# A nanobody against a helical face of a YhcG domain

The starting design was a 119-residue nanobody (VHH) set against a mostly helical surface of a YhcG N-terminal domain-containing protein from Chryseobacterium. All structures and outcomes here were computed, not measured, and real binding may differ.

Target sequence: MLQNQNHQQLITDLKELVDKTKYQVAAQVNSAMVVLYWKIGQRINEDILGNKRAEYGKEIIFQISQQLTLEFGNSFSEKNIRKMIQFASVFDDFEIVTSAMRQLS

Starting nanobody: QWQLVESGGGLVQAGGSLRLSCTASGFTVDDNLMGWYRQTAGNEREWVAFIVPADATLYADSVKGRFTISRDNAKNTVYLQMNSLKPEDTAVYYCATGEVEDGIRTDYWGQGTPVTVSS

Folding the sequences together gives this model.
């Protein structure tokens, strides 16, 4: 009984350590994904701006989405690709990108 | 025409919680990047939180760990759950989105919902 009570505090401490570490890993993955999506949007915007042909943006988004969905899954649907472009174009605030990068450190 | 309406603001004691709501009309919140900003008297609006592509979330350092942004597509509504509130969180809170078409950015803001956190 007394030994079980001593082990109970050890087990509680270990559970807290595991849970805290799992939370920290999840937060790092989230920050990394945010930076990735911003960079994807930025790179696509650079490609679209470098091509003045009408309808090019629609064509490239469709092709990118098909290829990335096959390899990486539905996170790269046309809808999500358009939101990545929106993210890089509308919310280009340096503070937002810097905050995401700090969370990775 | 795109419109955003915030609600849920009010007076709360430090350490308390509030949940803000932002209901969109004219567009769907699932199709657009959605965020929260806040503004104190005499200062520029500051960014608070975004739901970004693939439902990843990003927070300002001052609110990280205390605030949570979320979305309910069925209600076309975005939420800001604010916990462990501090007097420094006192501000008018704005829901926002931005449209980009042909390289032209158009920002859309709600009317704001005031939050007061008393010490």

Residues were numbered sequentially along each chain, not by an antibody scheme. In the binder's CDR1 loop, D30 and D31 formed salt bridges with target K79, N32 hydrogen-bonded to target Q86, and L33 lay against target Q86, F87 and F91. CDR2 spread F50, V52, P53 and L58 over a largely hydrophobic patch including target Y37, F87, F91 and I96. CDR3 reached target Q86, S89, V90 and D92, while the framework met target I96, R102 and Q103. Each mutant was built on, and compared with, the best design so far: the incumbent.

## CDR2 and the loops beside it

My guess from the models was that P53V, A54L and A56G together strengthened binding. V53 kept proline's contacts with target Y37, K83 and M84, and exchanged F87 for N80. L54 lost a backbone hydrogen bond to target N80 but rested against it and S75, as well as Y37. Position 56 still only grazed the target. Leucine's longer reach may have helped, though no mutation was isolated. All three were carried forward.

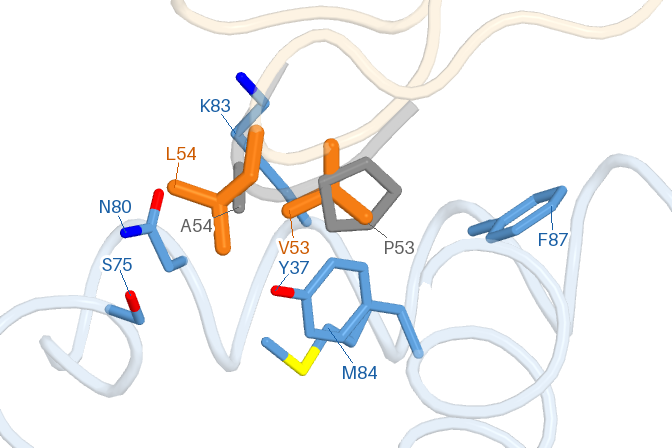
P53V and A54L beside target Y37, S75, N80 and M84, with old side chains gray, new ones orange and target residues blue. Only one of the repeated predictions is pictured each time, with dashes for its possible hydrogen bonds; the text goes by what most predictions agree on, which may be fewer bonds.

Predicted engagement of the target by the D31S and V52W mutant waned sharply. No reliable pose emerged. Serine could not replace the salt bridge to target K79, and tryptophan may have been too large for valine's place against target F87. Either could have been responsible.

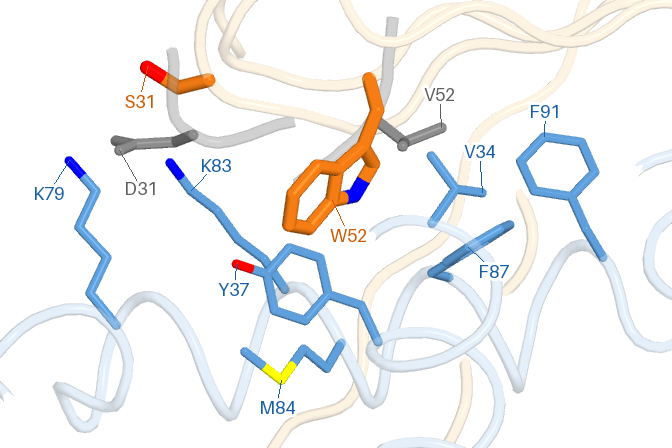
V52W and D31S with target Y37, K79, K83 and F87.

With V100M and R105Y, the modelled interface was likely worse than the incumbent's. Methionine only brushed target S89, where valine had packed. Y105 stayed against target V90 but lost arginine's hydrogen bond to that backbone and its salt bridge to target D92. Binder N32 also let go of target Q86, so lost polar contacts were a plausible cause.

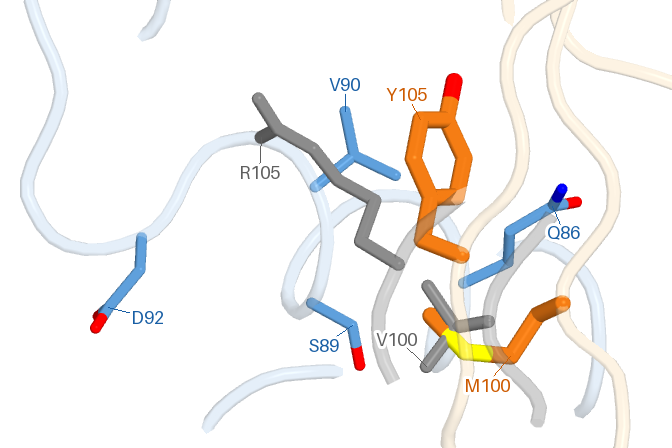
R105Y and V100M near target Q86, S89, V90 and D92.

The calculations indicated that D30T with L54Y strongly disfavored complex formation. The binder could not be placed with confidence. Threonine removed a charge that had paired with target K79, while tyrosine brought a large, polar-tipped ring to leucine's site by target Y37, S75 and N80. Their effects could not be separated.

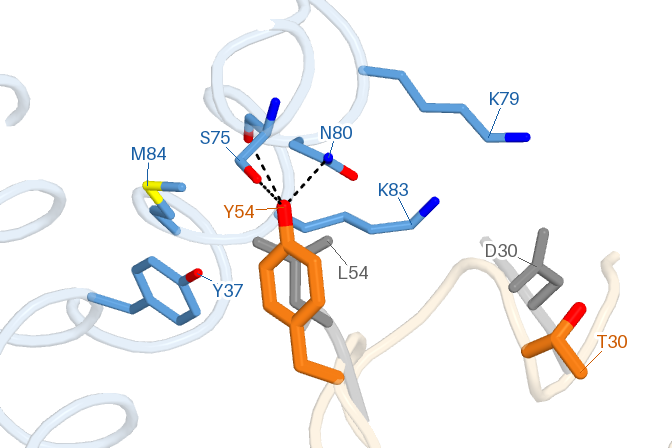
L54Y and D30T among target Y37, S75, K79 and N80.

As a result of D31H, L33I and L58F, expected affinity fell steeply. With no dependable pose, only the old contacts offered clues. D31 had paired with target K79, and both leucines had touched target F87 and other nonpolar residues. Branching nearer the backbone at 33, or a rigid ring at 58, may have fitted poorly despite remaining hydrophobic.

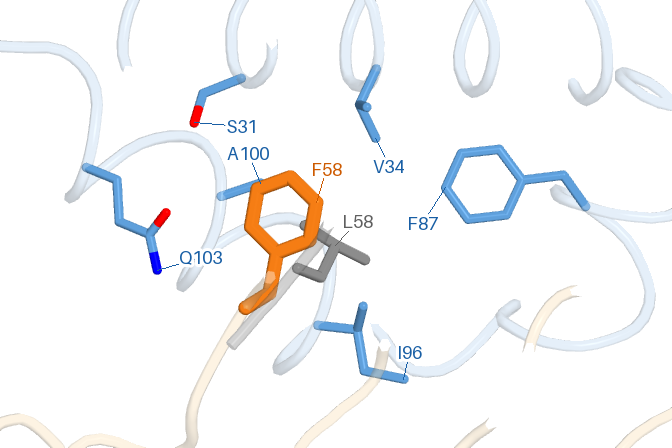
L58F beside target V34, F87, I96 and A100.

## CDR3 and the tip of CDR2

My reading of the prediction was that G98P strengthened binding. Glycine had made a backbone hydrogen bond to target Q86, whereas proline leaned on target V90. Binder W47 and L58 both gained contact with target F91, although binder N32, F50 and D61 lost their respective links to target Q86, I96 and R102. Proline may have helped by adding nonpolar surface and stiffening the base of CDR3. This mutant became the incumbent.

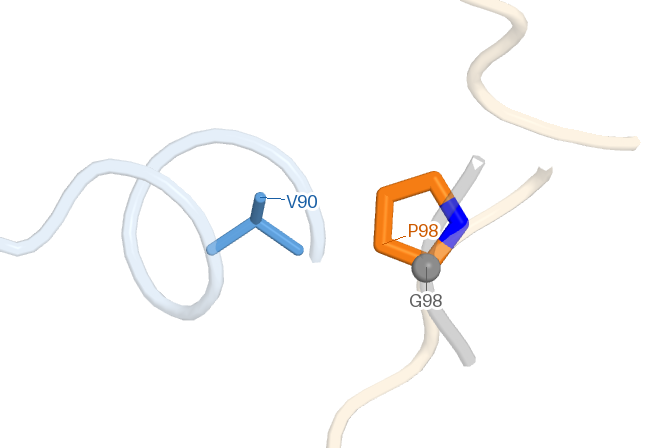
G98P next to target V90.

Modelled engagement by the L54F mutant persisted about unchanged. Phenylalanine kept leucine's contacts with target Y37, S75 and N80 and added M84, while CDR1 gained hydrogen bonds to target Q86. The extra contacts brought no clear benefit, and L54 stayed.

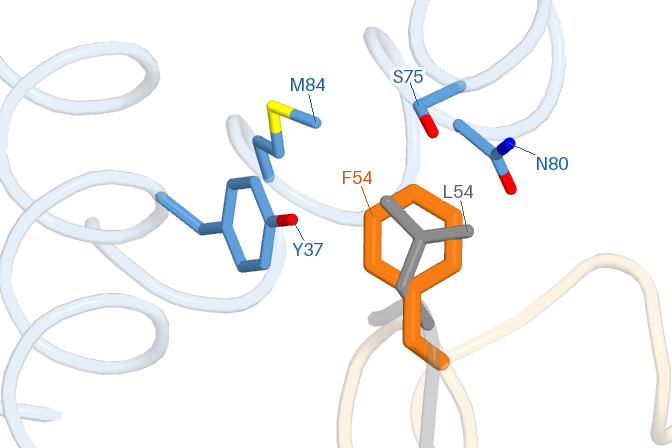
L54F with target Y37, S75, N80 and M84.

For G56A with D102G, the predicted interface was likely better than the incumbent's. The restored A56 barely reached target V34, and G102 skimmed target I48 and L49, where aspartate had made no lasting contact. Such faint contacts explained little. The benefit may have been indirect, since binder N32 and L33 gained hydrogen bonds to target Q86 and binder P98 settled against it. Both mutations were kept.

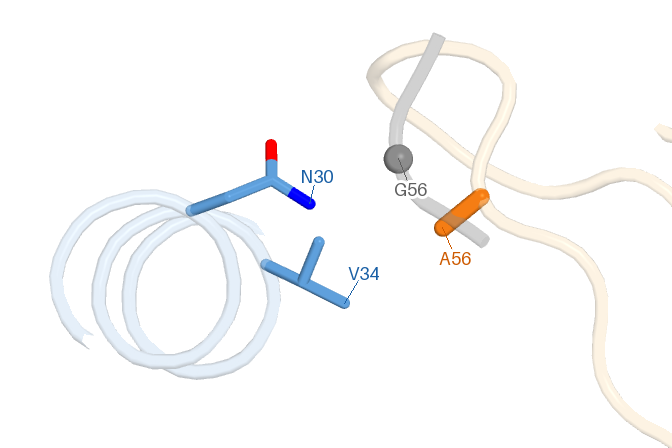
G56A near target N30 and V34.

## CDR1 and the helix carrying target Q86

By calculation, D31T, F50R and L54T together heavily disfavored the complex. No trustworthy pose was found. In the incumbent, D31 paired with target K79, F50 covered target V90 and F91, and L54 now lay by target M33, V34 and Y37. The mutant thus removed a salt bridge and put charged or polar groups at two hydrophobic contacts, any of which could have hurt.

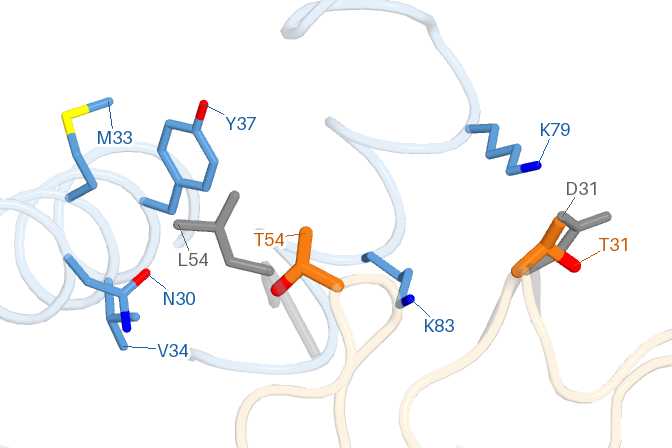
L54T and D31T, laid onto the earlier design's pose, with target M33, V34, Y37 and K79.

With L33Y and R105Y, predicted affinity dropped a long way. Y33 hydrogen-bonded to the backbone of target K83 and F87, but gave up leucine's contact with target V90 and its backbone bond to Q86. Y105 kept target V90 and lost arginine's hold on S89. Binder N32 and P98 also lost contacts with target Q86, so the new hydrogen bonds apparently did not repay the wider disturbance.

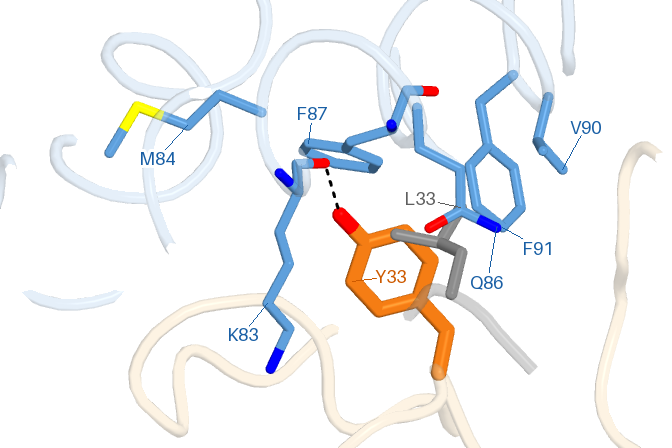
L33Y among target K83, Q86, F87 and V90.

My guess from the models was that D31K, N32Y and F50N weakened binding. K31 still touched target K79, but a salt bridge had become a meeting of like charges. Y32 lost the hydrogen bond to target Q86 and hardly reached it, while N50 kept target F91 but not V90. The charge reversal and the smaller hydrophobic footprint were both plausible costs.

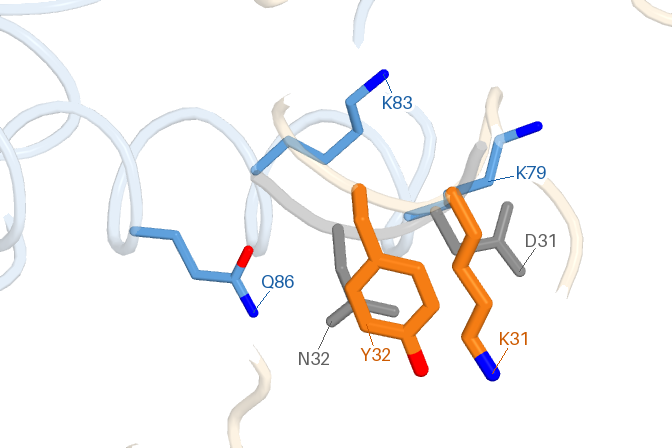
D31K and N32Y beside target K79, K83 and Q86.

Computed engagement by the N32Y, P98V and I104K mutant held roughly level. Y32 again gave up the bond to target Q86. V98 preserved proline's packing against target Q86 and V90 without its backbone hydrogen bond, and K104 lost a faint touch on target L49. A new salt bridge from binder D30 to target K83 may have compensated. The incumbent stayed, but the result suggested that N32Y was not the main cost in the preceding mutant.

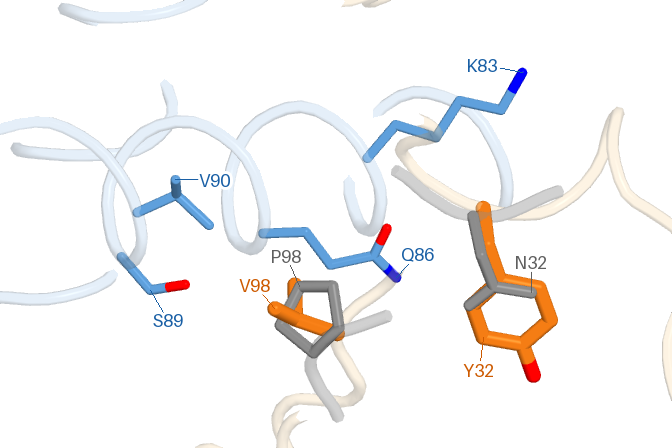
P98V and N32Y with target K83, Q86, S89 and V90.

## The surface from target I85 to V90

The modelled interface for V100I was likely on a par with the incumbent's. Both side chains rested on target I85 and Q86. The extra carbon found no new partner, and valine was retained.

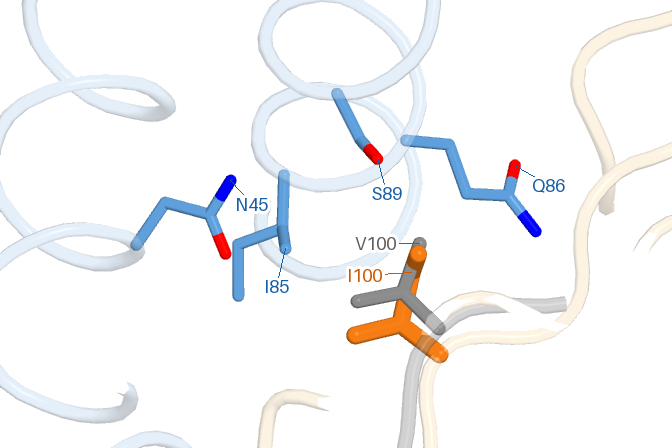
V100I near target N45, I85, Q86 and S89.

The calculations indicated that L33G with R105Y greatly disfavored binding. G33 kept the backbone hydrogen bond to target Q86 but had no side chain to cover target K83, Q86, F87 and V90. Y105 made no stable contact where arginine had held target S89 and V90. The binder shifted, and its V100 left target I85 and Q86, as might follow from loosening two supports at once.

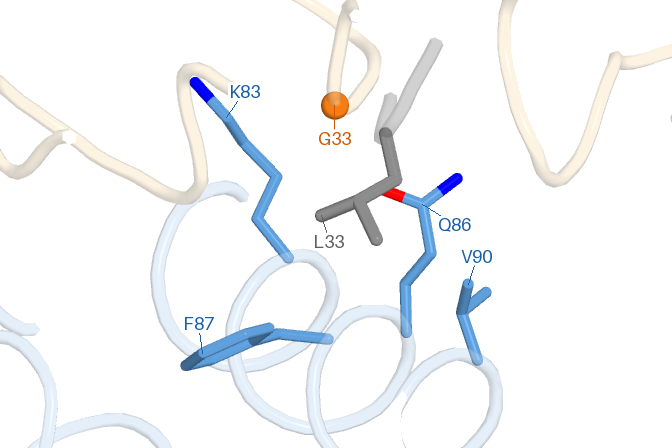
L33G beside target K83, Q86, F87 and V90.

As a result of P98N, predicted affinity increased. Asparagine gave up proline's contact with target V90 but kept the packing and backbone hydrogen bond at target Q86. It added hydrogen bonds to that residue's backbone and to target S89. Farther away, binder T57 gained backbone bonds to target N30 and Q103, and binder R71 no longer sat near the like-charged target K83. A small amide seemed to suit this polar stretch of helix better than a nonpolar ring, and N98 was carried forward.

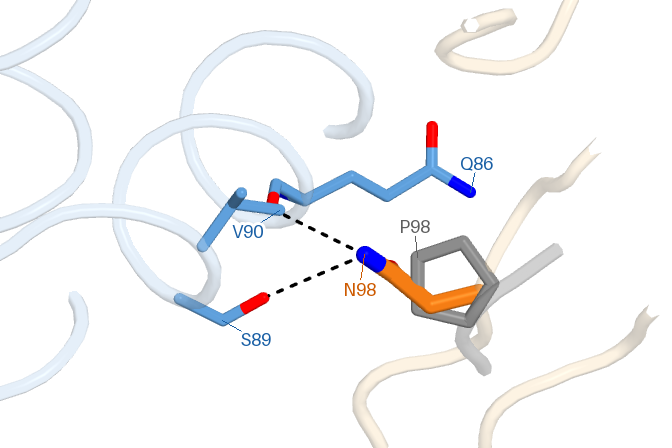
P98N with target Q86, S89 and V90.

My reading of the prediction was that N32Q with V52D weakened binding severely. The mutant had no convincing pose. Glutamine lengthened a side chain that had hydrogen-bonded to target Q86, and aspartate put a charge where valine had met target F87. Burying that charge seemed the likelier problem, since position 32 had once tolerated tyrosine, but neither mutation was tested alone.

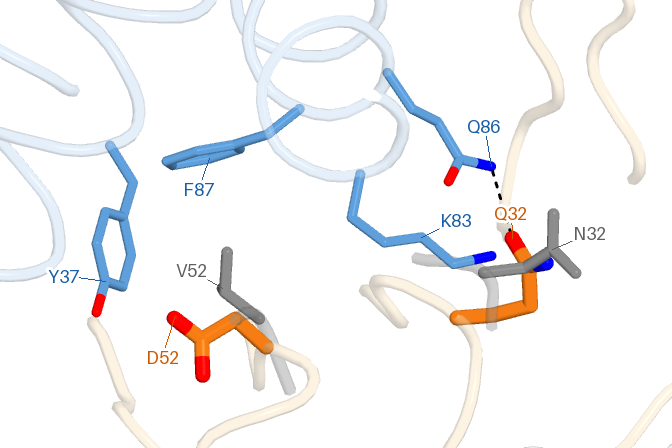
N32Q and V52D among target Y37, K83, Q86 and F87.

## The whole interface

The best design of the series differed from the start by P53V, A54L, G98N and D102G. It ranked far above the starting nanobody, and its interface was predicted with confidence.

Final nanobody: QWQLVESGGGLVQAGGSLRLSCTASGFTVDDNLMGWYRQTAGNEREWVAFIVVLDATLYADSVKGRFTISRDNAKNTVYLQMNSLKPEDTAVYYCATNEVEGGIRTDYWGQGTPVTVSS

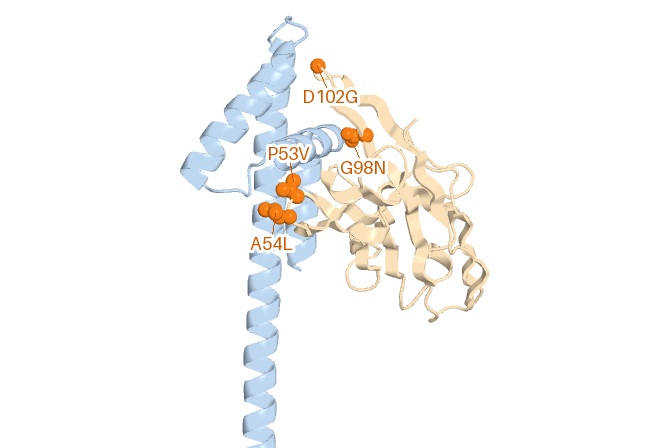
The final complex, with the target pale blue, the binder pale orange and side chains that differ from the start as orange spheres.

The predictions favored a hydrophobic center with polar contacts around it. Binder L33, F50, V52 and L58 covered target F87, V90 and F91, with V53 alongside on target Y37 and M84. Position 54 accepted leucine or phenylalanine, and position 100 valine or isoleucine. The clearest preference was at binder position 98, where single mutations ranked proline above glycine, and asparagine, hydrogen-bonded to target Q86 and S89, above proline.

At the rim, the predictions favored keeping aspartates at binder positions 30 and 31, near target K79 and K83, and arginine at 105, reaching the target backbone at S89. They argued against removing those charges and against reshaping the center, whether with larger rings, polar or charged groups, or glycine. Those cautions came from mutants with several mutations, so they applied more firmly to the overall pattern than to any one position.